Nanobody mutations against a DUF1795 protein

The target is a DUF1795 domain-containing protein from Cyanobacteriota.

Target sequence: MAYWSKFTYEKSTYIIDLDTISAFSSELGNKRITFWLPNSSQPIILNPQGNQEAYKQVLDYLKKTIDRNSKGSWIKINYDRKEFAIDLSRISFFACEQNGRLISFCLPDSATNIILMREGNSDDYQKILDYIKNTTGHSLL

Starting nanobody, numbered sequentially along the chain: QVQLVETGGGLVQPGGSLRLSCTASGFITLNNYITWYRQAPGKQRELVAVILKRDGAHNYTDSVRGRFTISRDNTKNMVYLQMNSLKPEDTAVYYCNVVNTDSWGQGTQVTVSS

This is the structural model for those sequences.
Amino acid sequence: MAYWSKFTYEKSTYIIDLDTISAFSSELGNKRITFWLPNSSQPIILNPQGNQEAYKQVLDYLKKTIDRNSKGSWIKINYDRKEFAIDLSRISFFACEQNGRLISFCLPDSATNIILMREGNSDDYQKILDYIKNTTGHSLL
Amino acid sequence: QVQLVETGGGLVQPGGSLRLSCTASGFITLNNYITWYRQAPGKQRELVAVILKRDGAHNYTDSVRGRFTISRDNTKNMVYLQMNSLKPEDTAVYYCNVVNTDSWGQGTQVTVSS
């Protein structure tokens, strides 16, 4: 089932199935929420005051989705001073470099590369390894 | 072939700062990762920080997170490591490296002591 949302953003009306969005990020301090339209590098950046209705709809979606599915394919990580919520089921590949010291993947609808280090983000690194093993049956290492 | 030159090391007191520079020349693509490693006497080289040349995506080991900052300037083929709040355990020779190459520079010595 889809999760259709309708709002105006930068003078355009959008009707978006939020179930197709693979990642959301939020900035600390200003609370802006960013996500990327499917098959587009163009972000939607929602400000709580300037985009009030859209912001509320997306927040409501995130609470329902993450709360109901927090142990499934969605993961929250802190990366590059932002909090990301990422649907790992939308990631088509994971790469390993330096004998597993680096794990990387790309968010499918943005230019954002996520790089996790075994010695730097050990909890998030391990969550990714566990997801890959449990979902694909392969070990990335 | 890739050539790497590290500069900016020196002697500094605990709590001090240094900025290391890595000049990379030769065949390097936007898909390359550039890393900083360090090696203290009698220890293996350890990873410190990584940056993707294409978009500046980066990360750090826990021992330096919040104190060190990696950055790059693709127009100058430079990668930097800003090191703040230095501690004696940061004493090492620092190297930059292009991931998946066997090219290393001579490194730059960082010494943190009172």

All structures and binding effects described here are inferred by computation, not observed in experiments.

1. Problem: In the binder's CDR1, Y33 hydrogen-bonds to target S104 and packs against target I115. What does Y33I do? Solution: The candidate ranks higher than the start and becomes the running best. I33 rests against target L102, while binder V50 and D55 gain packing with target I115 and N113, respectively. A smaller nonpolar side chain may let CDR2 settle closer, offsetting the lost hydrogen bond.

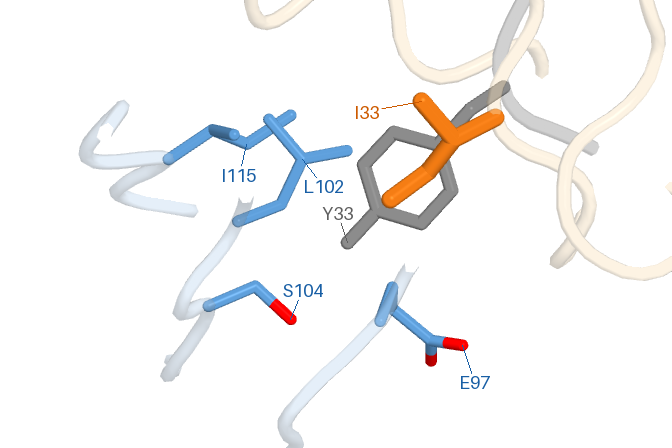
Y33I near target E97, L102, S104 and I115, with the old side chain gray, the new one orange and target residues blue. These views use one predicted model apiece and draw its polar contacts as dashes; only those that persist from model to model count as bonds in the text.

2. Problem: Binder V50 in CDR2 touches target L102, I115 and M117, and binder N100 in CDR3 hydrogen-bonds to target E97. How does V50Y/N100Q compare? Solution: It is a predicted gain, and both mutations are kept. The pose shifts. Y50 packs against target I115 and M117 and hydrogen-bonds to their backbone and to target N121, while Q100 lies against target Q98. Binder Y37 trades target Q98 for E119, and binder I33 loses its packing on target L102. Tyrosine's combination of ring and hydroxyl plausibly suits this exposed strand, although neither mutation is tested alone.

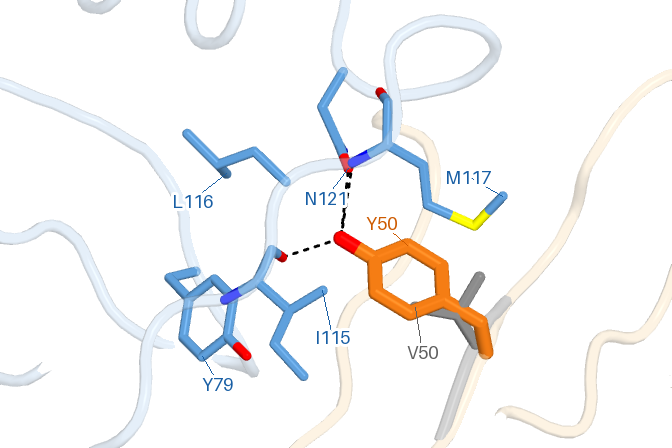
V50Y near target Y79, I115, L116, M117 and N121, with the old binder overlaid on the new pose.

3. Problem: Binder N59 in CDR2 now sits against target Y79 and hydrogen-bonds to the backbone of target D80. What follows from N59D? Solution: The candidate ranks far lower than the running best and is dropped. D59 only grazes target D80, and binder Y60 and R65 lose their respective contacts with target N121 and N78. Aspartate keeps asparagine's shape but lacks its hydrogen-bond donor, and probably places an unwelcome negative charge beside target D80.

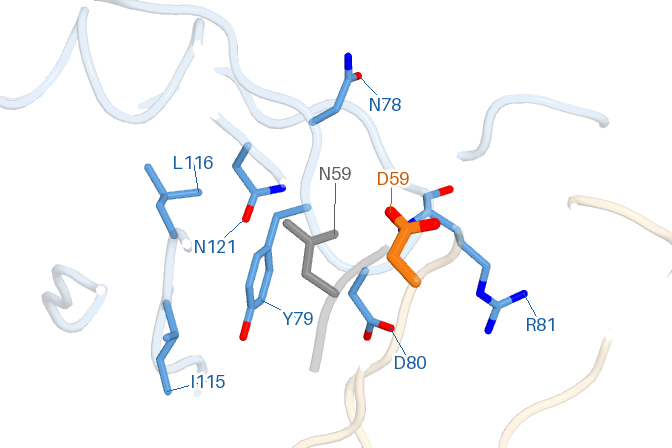
N59D with target N78, Y79, D80, R81, I115, L116 and N121.

4. Problem: Binder K53 in CDR2 has no lasting contact with the target, and binder V99 in CDR3 touches target R101. What is the effect of K53L/V99L? Solution: The pair is predicted to stabilize the complex and joins the running best. L53 also makes no consistent contact, but L99 reaches target Q98 and M117 as well as R101. Leucine's extra length probably fills the space between them, though a contribution from K53L cannot be excluded.

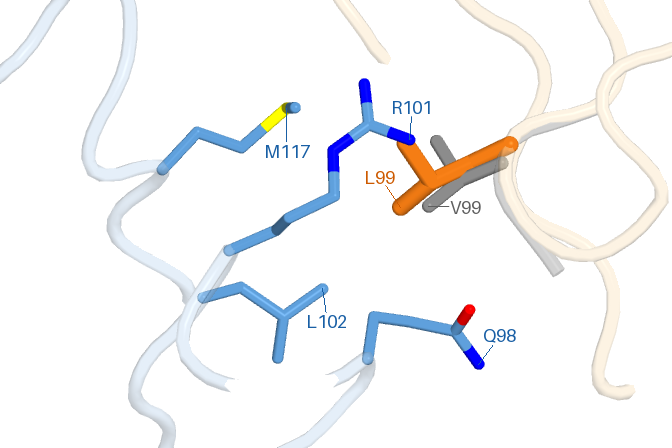
V99L with target Q98, R101, L102 and M117.

5. Problem: Binder L52 in CDR2 leans on target I115. How does the isomeric swap L52I fare? Solution: It is inferior by the score, so leucine stays. I52 still touches target I115, and some packing appears elsewhere, but binder Y50 loses its hydrogen bond to target N121, and binder D55 and A57 lose their contacts with target N113. Branching nearer the backbone may nudge the loop out of place.

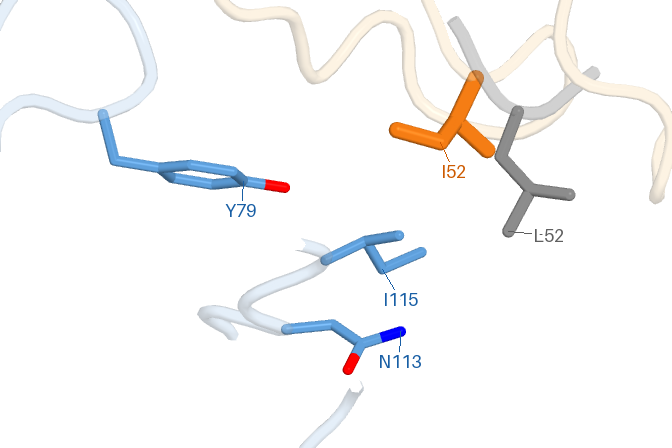
L52I with target Y79, N113 and I115.

6. Problem: Binder I33 only brushes target L102, while binder N59 packs against target Y79 and hydrogen-bonds to target N121 and the D80 backbone. What happens with I33V/N59Y? Solution: The result is a large predicted loss, and neither mutation is kept. No reliable binding arrangement emerges. Replacing a small, well-connected amide with a bulky ring is the likelier cause, but this candidate cannot separate the two mutations.

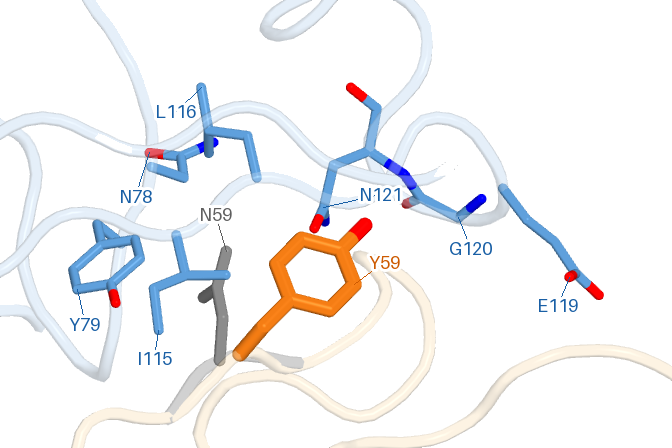
N59Y, overlaid on the earlier pose, with target N78, Y79, I115, L116, E119, G120 and N121.

7. Problem: What does N59F do alone, replacing the binder amide that links target Y79, D80 and N121? Solution: It is computed to be strongly unfavorable and is discarded. The model cannot place the binder with confidence. Phenylalanine has no side-chain hydrogen-bonding groups and may be too large here. An aromatic at this position is thus enough for a large predicted loss, without any mutation at binder position 33.

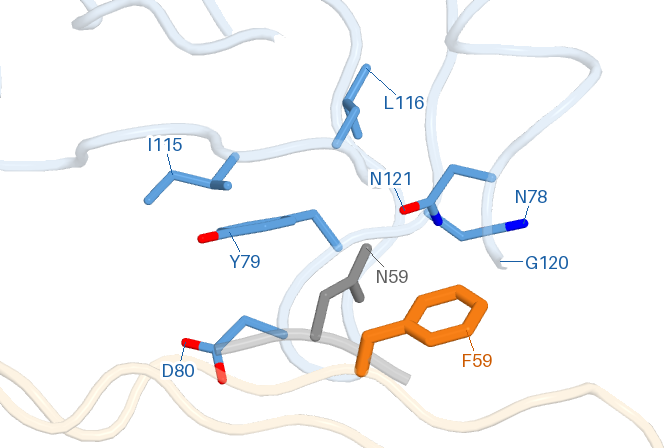
N59F with target N78, Y79, D80, I115, L116, G120 and N121.

8. Problem: Binder I33 lies at the fringe of target L102, and binder Y50 engages target I115, M117 and N121. Where does I33L/Y50T rank? Solution: It ranks much lower, leaving the running best unchanged. The binder changes position, with L33 just skimming target E97 and I115, and T50 touching target L102. Binder Y37 gives up target R101 and E119 and returns to Q98, its partner in the starting design. Threonine is probably too short to make tyrosine's hydrogen bonds, although I33L may share the responsibility.

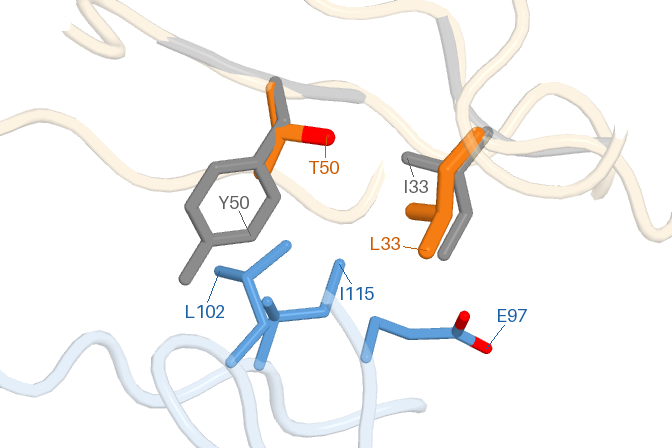
I33L/Y50T near target E97, L102 and I115, with the old binder overlaid on the new pose.

9. Problem: Binder D55 in CDR2 hydrogen-bonds to target N113, and binder L99 nestles among target Q98, R101 and M117. What comes of D55S/L99N? Solution: The pair is predicted to destabilize the complex greatly and is set aside. S55 makes no persistent contact, and binder A57 also loses target N113. N99 forms a hydrogen bond to target Q98 but lacks leucine's packing. Serine may be too short and asparagine too polar, and either could account for the result.

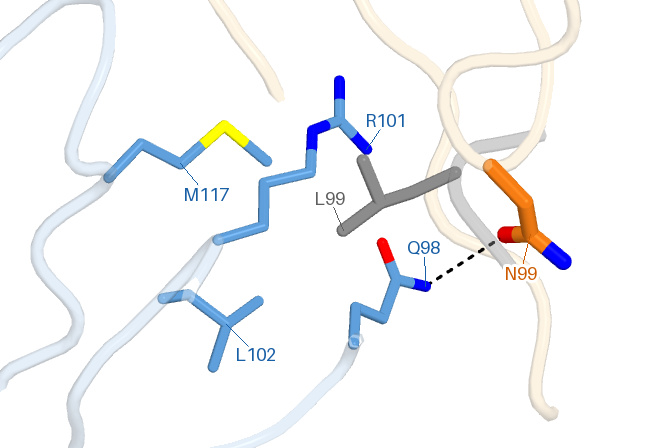
L99N with target Q98, R101, L102 and M117.

10. Problem: Binder Y50 both packs against target I115 and M117 and hydrogen-bonds to their backbone and to target N121. What does Y50L do? Solution: A large predicted loss follows, and tyrosine is retained. No dependable pose is found. Leucine is hydrophobic but shorter and has no hydroxyl, which suggests that nonpolar contact alone is insufficient here.

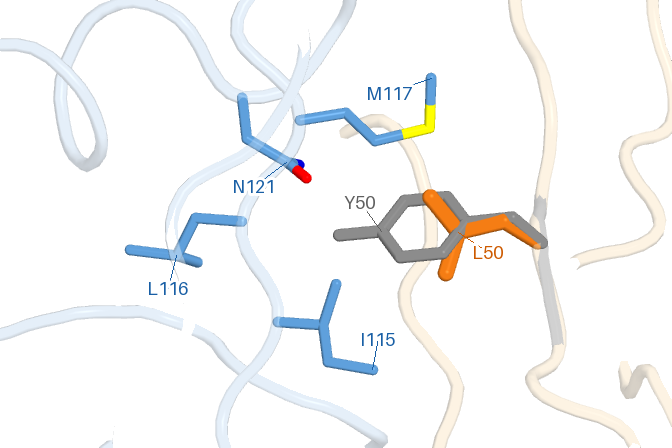
Y50L, overlaid on the earlier pose, with target I115, L116, M117 and N121.

11. Problem: How does Y50D fare, putting a carboxylate where the binder's tyrosine meets target I115, M117 and N121? Solution: It is far inferior by the score and is not adopted. The binder's placement is again uncertain. Aspartate can accept hydrogen bonds, but it probably lacks the reach and brings a charge next to nonpolar side chains.

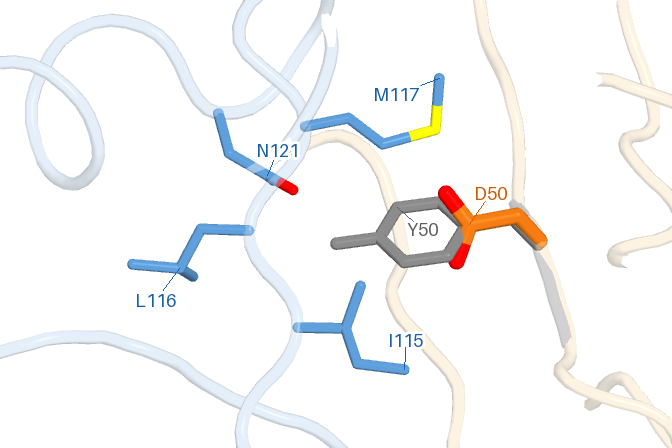
Y50D, overlaid on the earlier pose, with target I115, L116, M117 and N121.

12. Problem: Binder D55 forms a hydrogen bond with target N113. What is the effect of its amide counterpart, D55N? Solution: The mutation is computed to be favorable and enters the running best. N55 bonds to the same target residue, so the contacts do not explain the gain. A neutral amide may be cheaper to remove from water than a carboxylate.

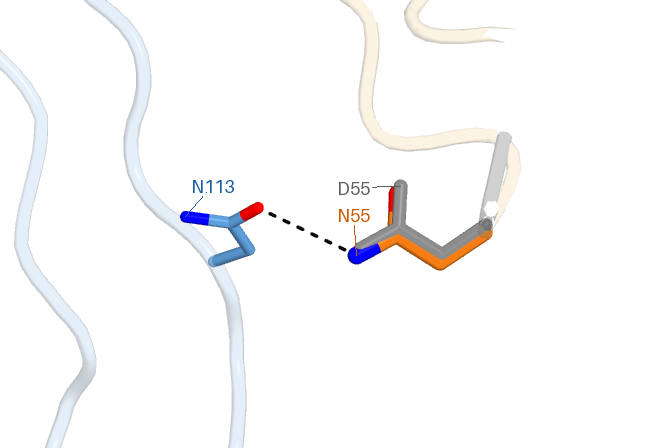
D55N with target N113.

13. Problem: In the binder's CDR3, L99 touches target Q98, R101 and M117, and Q100 rests on target Q98. How does L99F/Q100L compare? Solution: The candidate ranks far below the running best and is dropped. It yields no trustworthy pose. Phenylalanine may crowd the space leucine fills, or the neighboring position may prefer a polar side chain; the two effects are not separated.

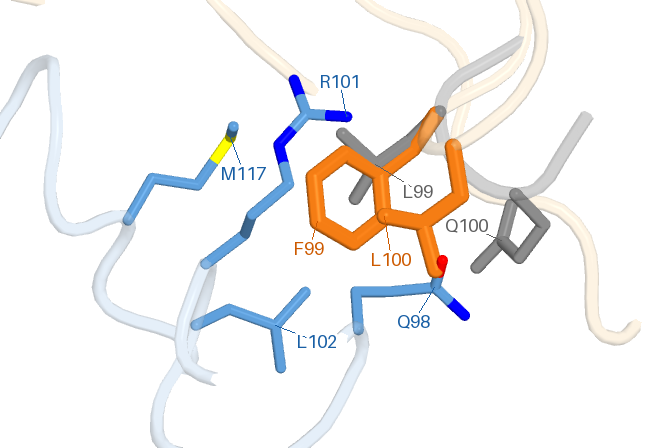
L99F/Q100L, overlaid on the earlier pose, with target Q98, R101, L102 and M117.

14. Problem: Binder Y50 contacts target I115, M117 and N121, while binder L99 contacts target Q98, R101 and M117. What results from Y50R/L99I? Solution: It is computed to be highly unfavorable, and neither mutation is carried forward. The model settles on no convincing arrangement. Flexible, charged arginine is probably a poor substitute for the ring, in line with the other replacements of Y50. The effect of L99I alone is unknown.

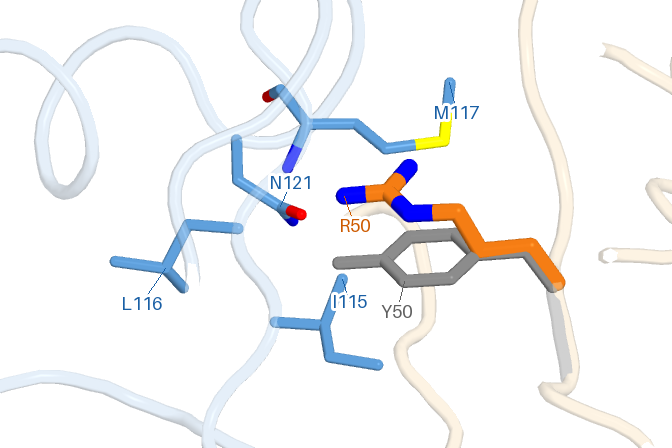
Y50R, overlaid on the earlier pose, with target I115, L116, M117 and N121.

15. Problem: What does L99Q do to the binder's packing against target Q98, R101 and M117? Solution: It is a predicted loss, so leucine remains. Q99 has only glancing contact with target Q98 and R101. In CDR2, binder Y50 and H58 gain contacts, but binder L52 loses target I115, and binder N55 and A57 lose target N113. A polar amide seems to fill this spot less well than leucine, perhaps unsettling the wider interface.

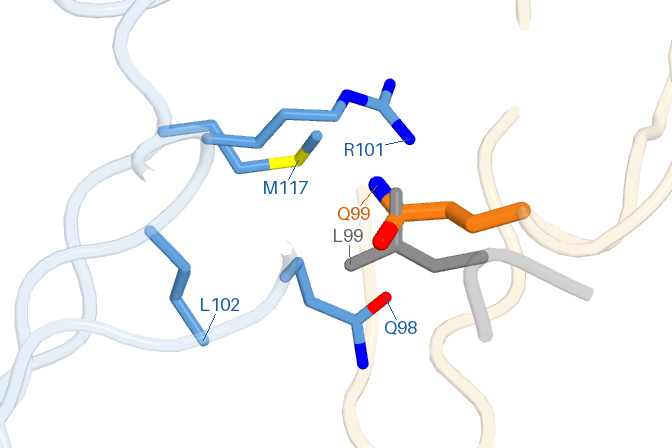
L99Q with target Q98, R101, L102 and M117.

The best design overall is candidate 12, which carries Y33I/V50Y/K53L/D55N/V99L/N100Q. It ranks far higher than the start, and its interface is predicted with confidence.

Final sequence: QVQLVETGGGLVQPGGSLRLSCTASGFITLNNIITWYRQAPGKQRELVAYILLRNGAHNYTDSVRGRFTISRDNTKNMVYLQMNSLKPEDTAVYYCNVLQTDSWGQGTQVTVSS

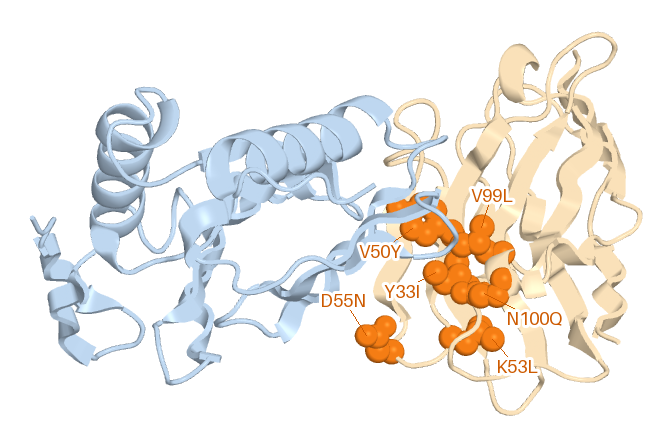
The whole final complex, with the target pale blue, the binder pale orange and side chains that differ from the start as orange spheres.

For this target, the predictions favor a binder whose CDR2 covers the strand carrying target N113, I115 and M117. Tyrosine at binder position 50 supplies both packing and hydrogen bonds there, and asparagine at 59 links target Y79, D80 and N121. Leucine is preferred at binder 52, against target I115, and at 99, among target Q98, R101 and M117. A neutral amide at binder 55 suits target N113. Isoleucine ranks above tyrosine at binder 33, though it ends up with little direct contact.

The binder's framework also shares in the modelled interface: Y37 hydrogen-bonds to target R101 and E119, L47 packs against target M117 and G120, and the stretch from Y60 to T69 meets target loop residues including D80 and R81. None of these framework positions is mutated, so their preferences are untested.

The predictions argue against acidic or aromatic residues at binder 59, leucine or aspartate at 50, isoleucine at 52 and glutamine at 99. Threonine or arginine at 50, serine at 55, and asparagine, phenylalanine or isoleucine at 99 appear only in double mutants that rank far lower, so the case against each is less certain.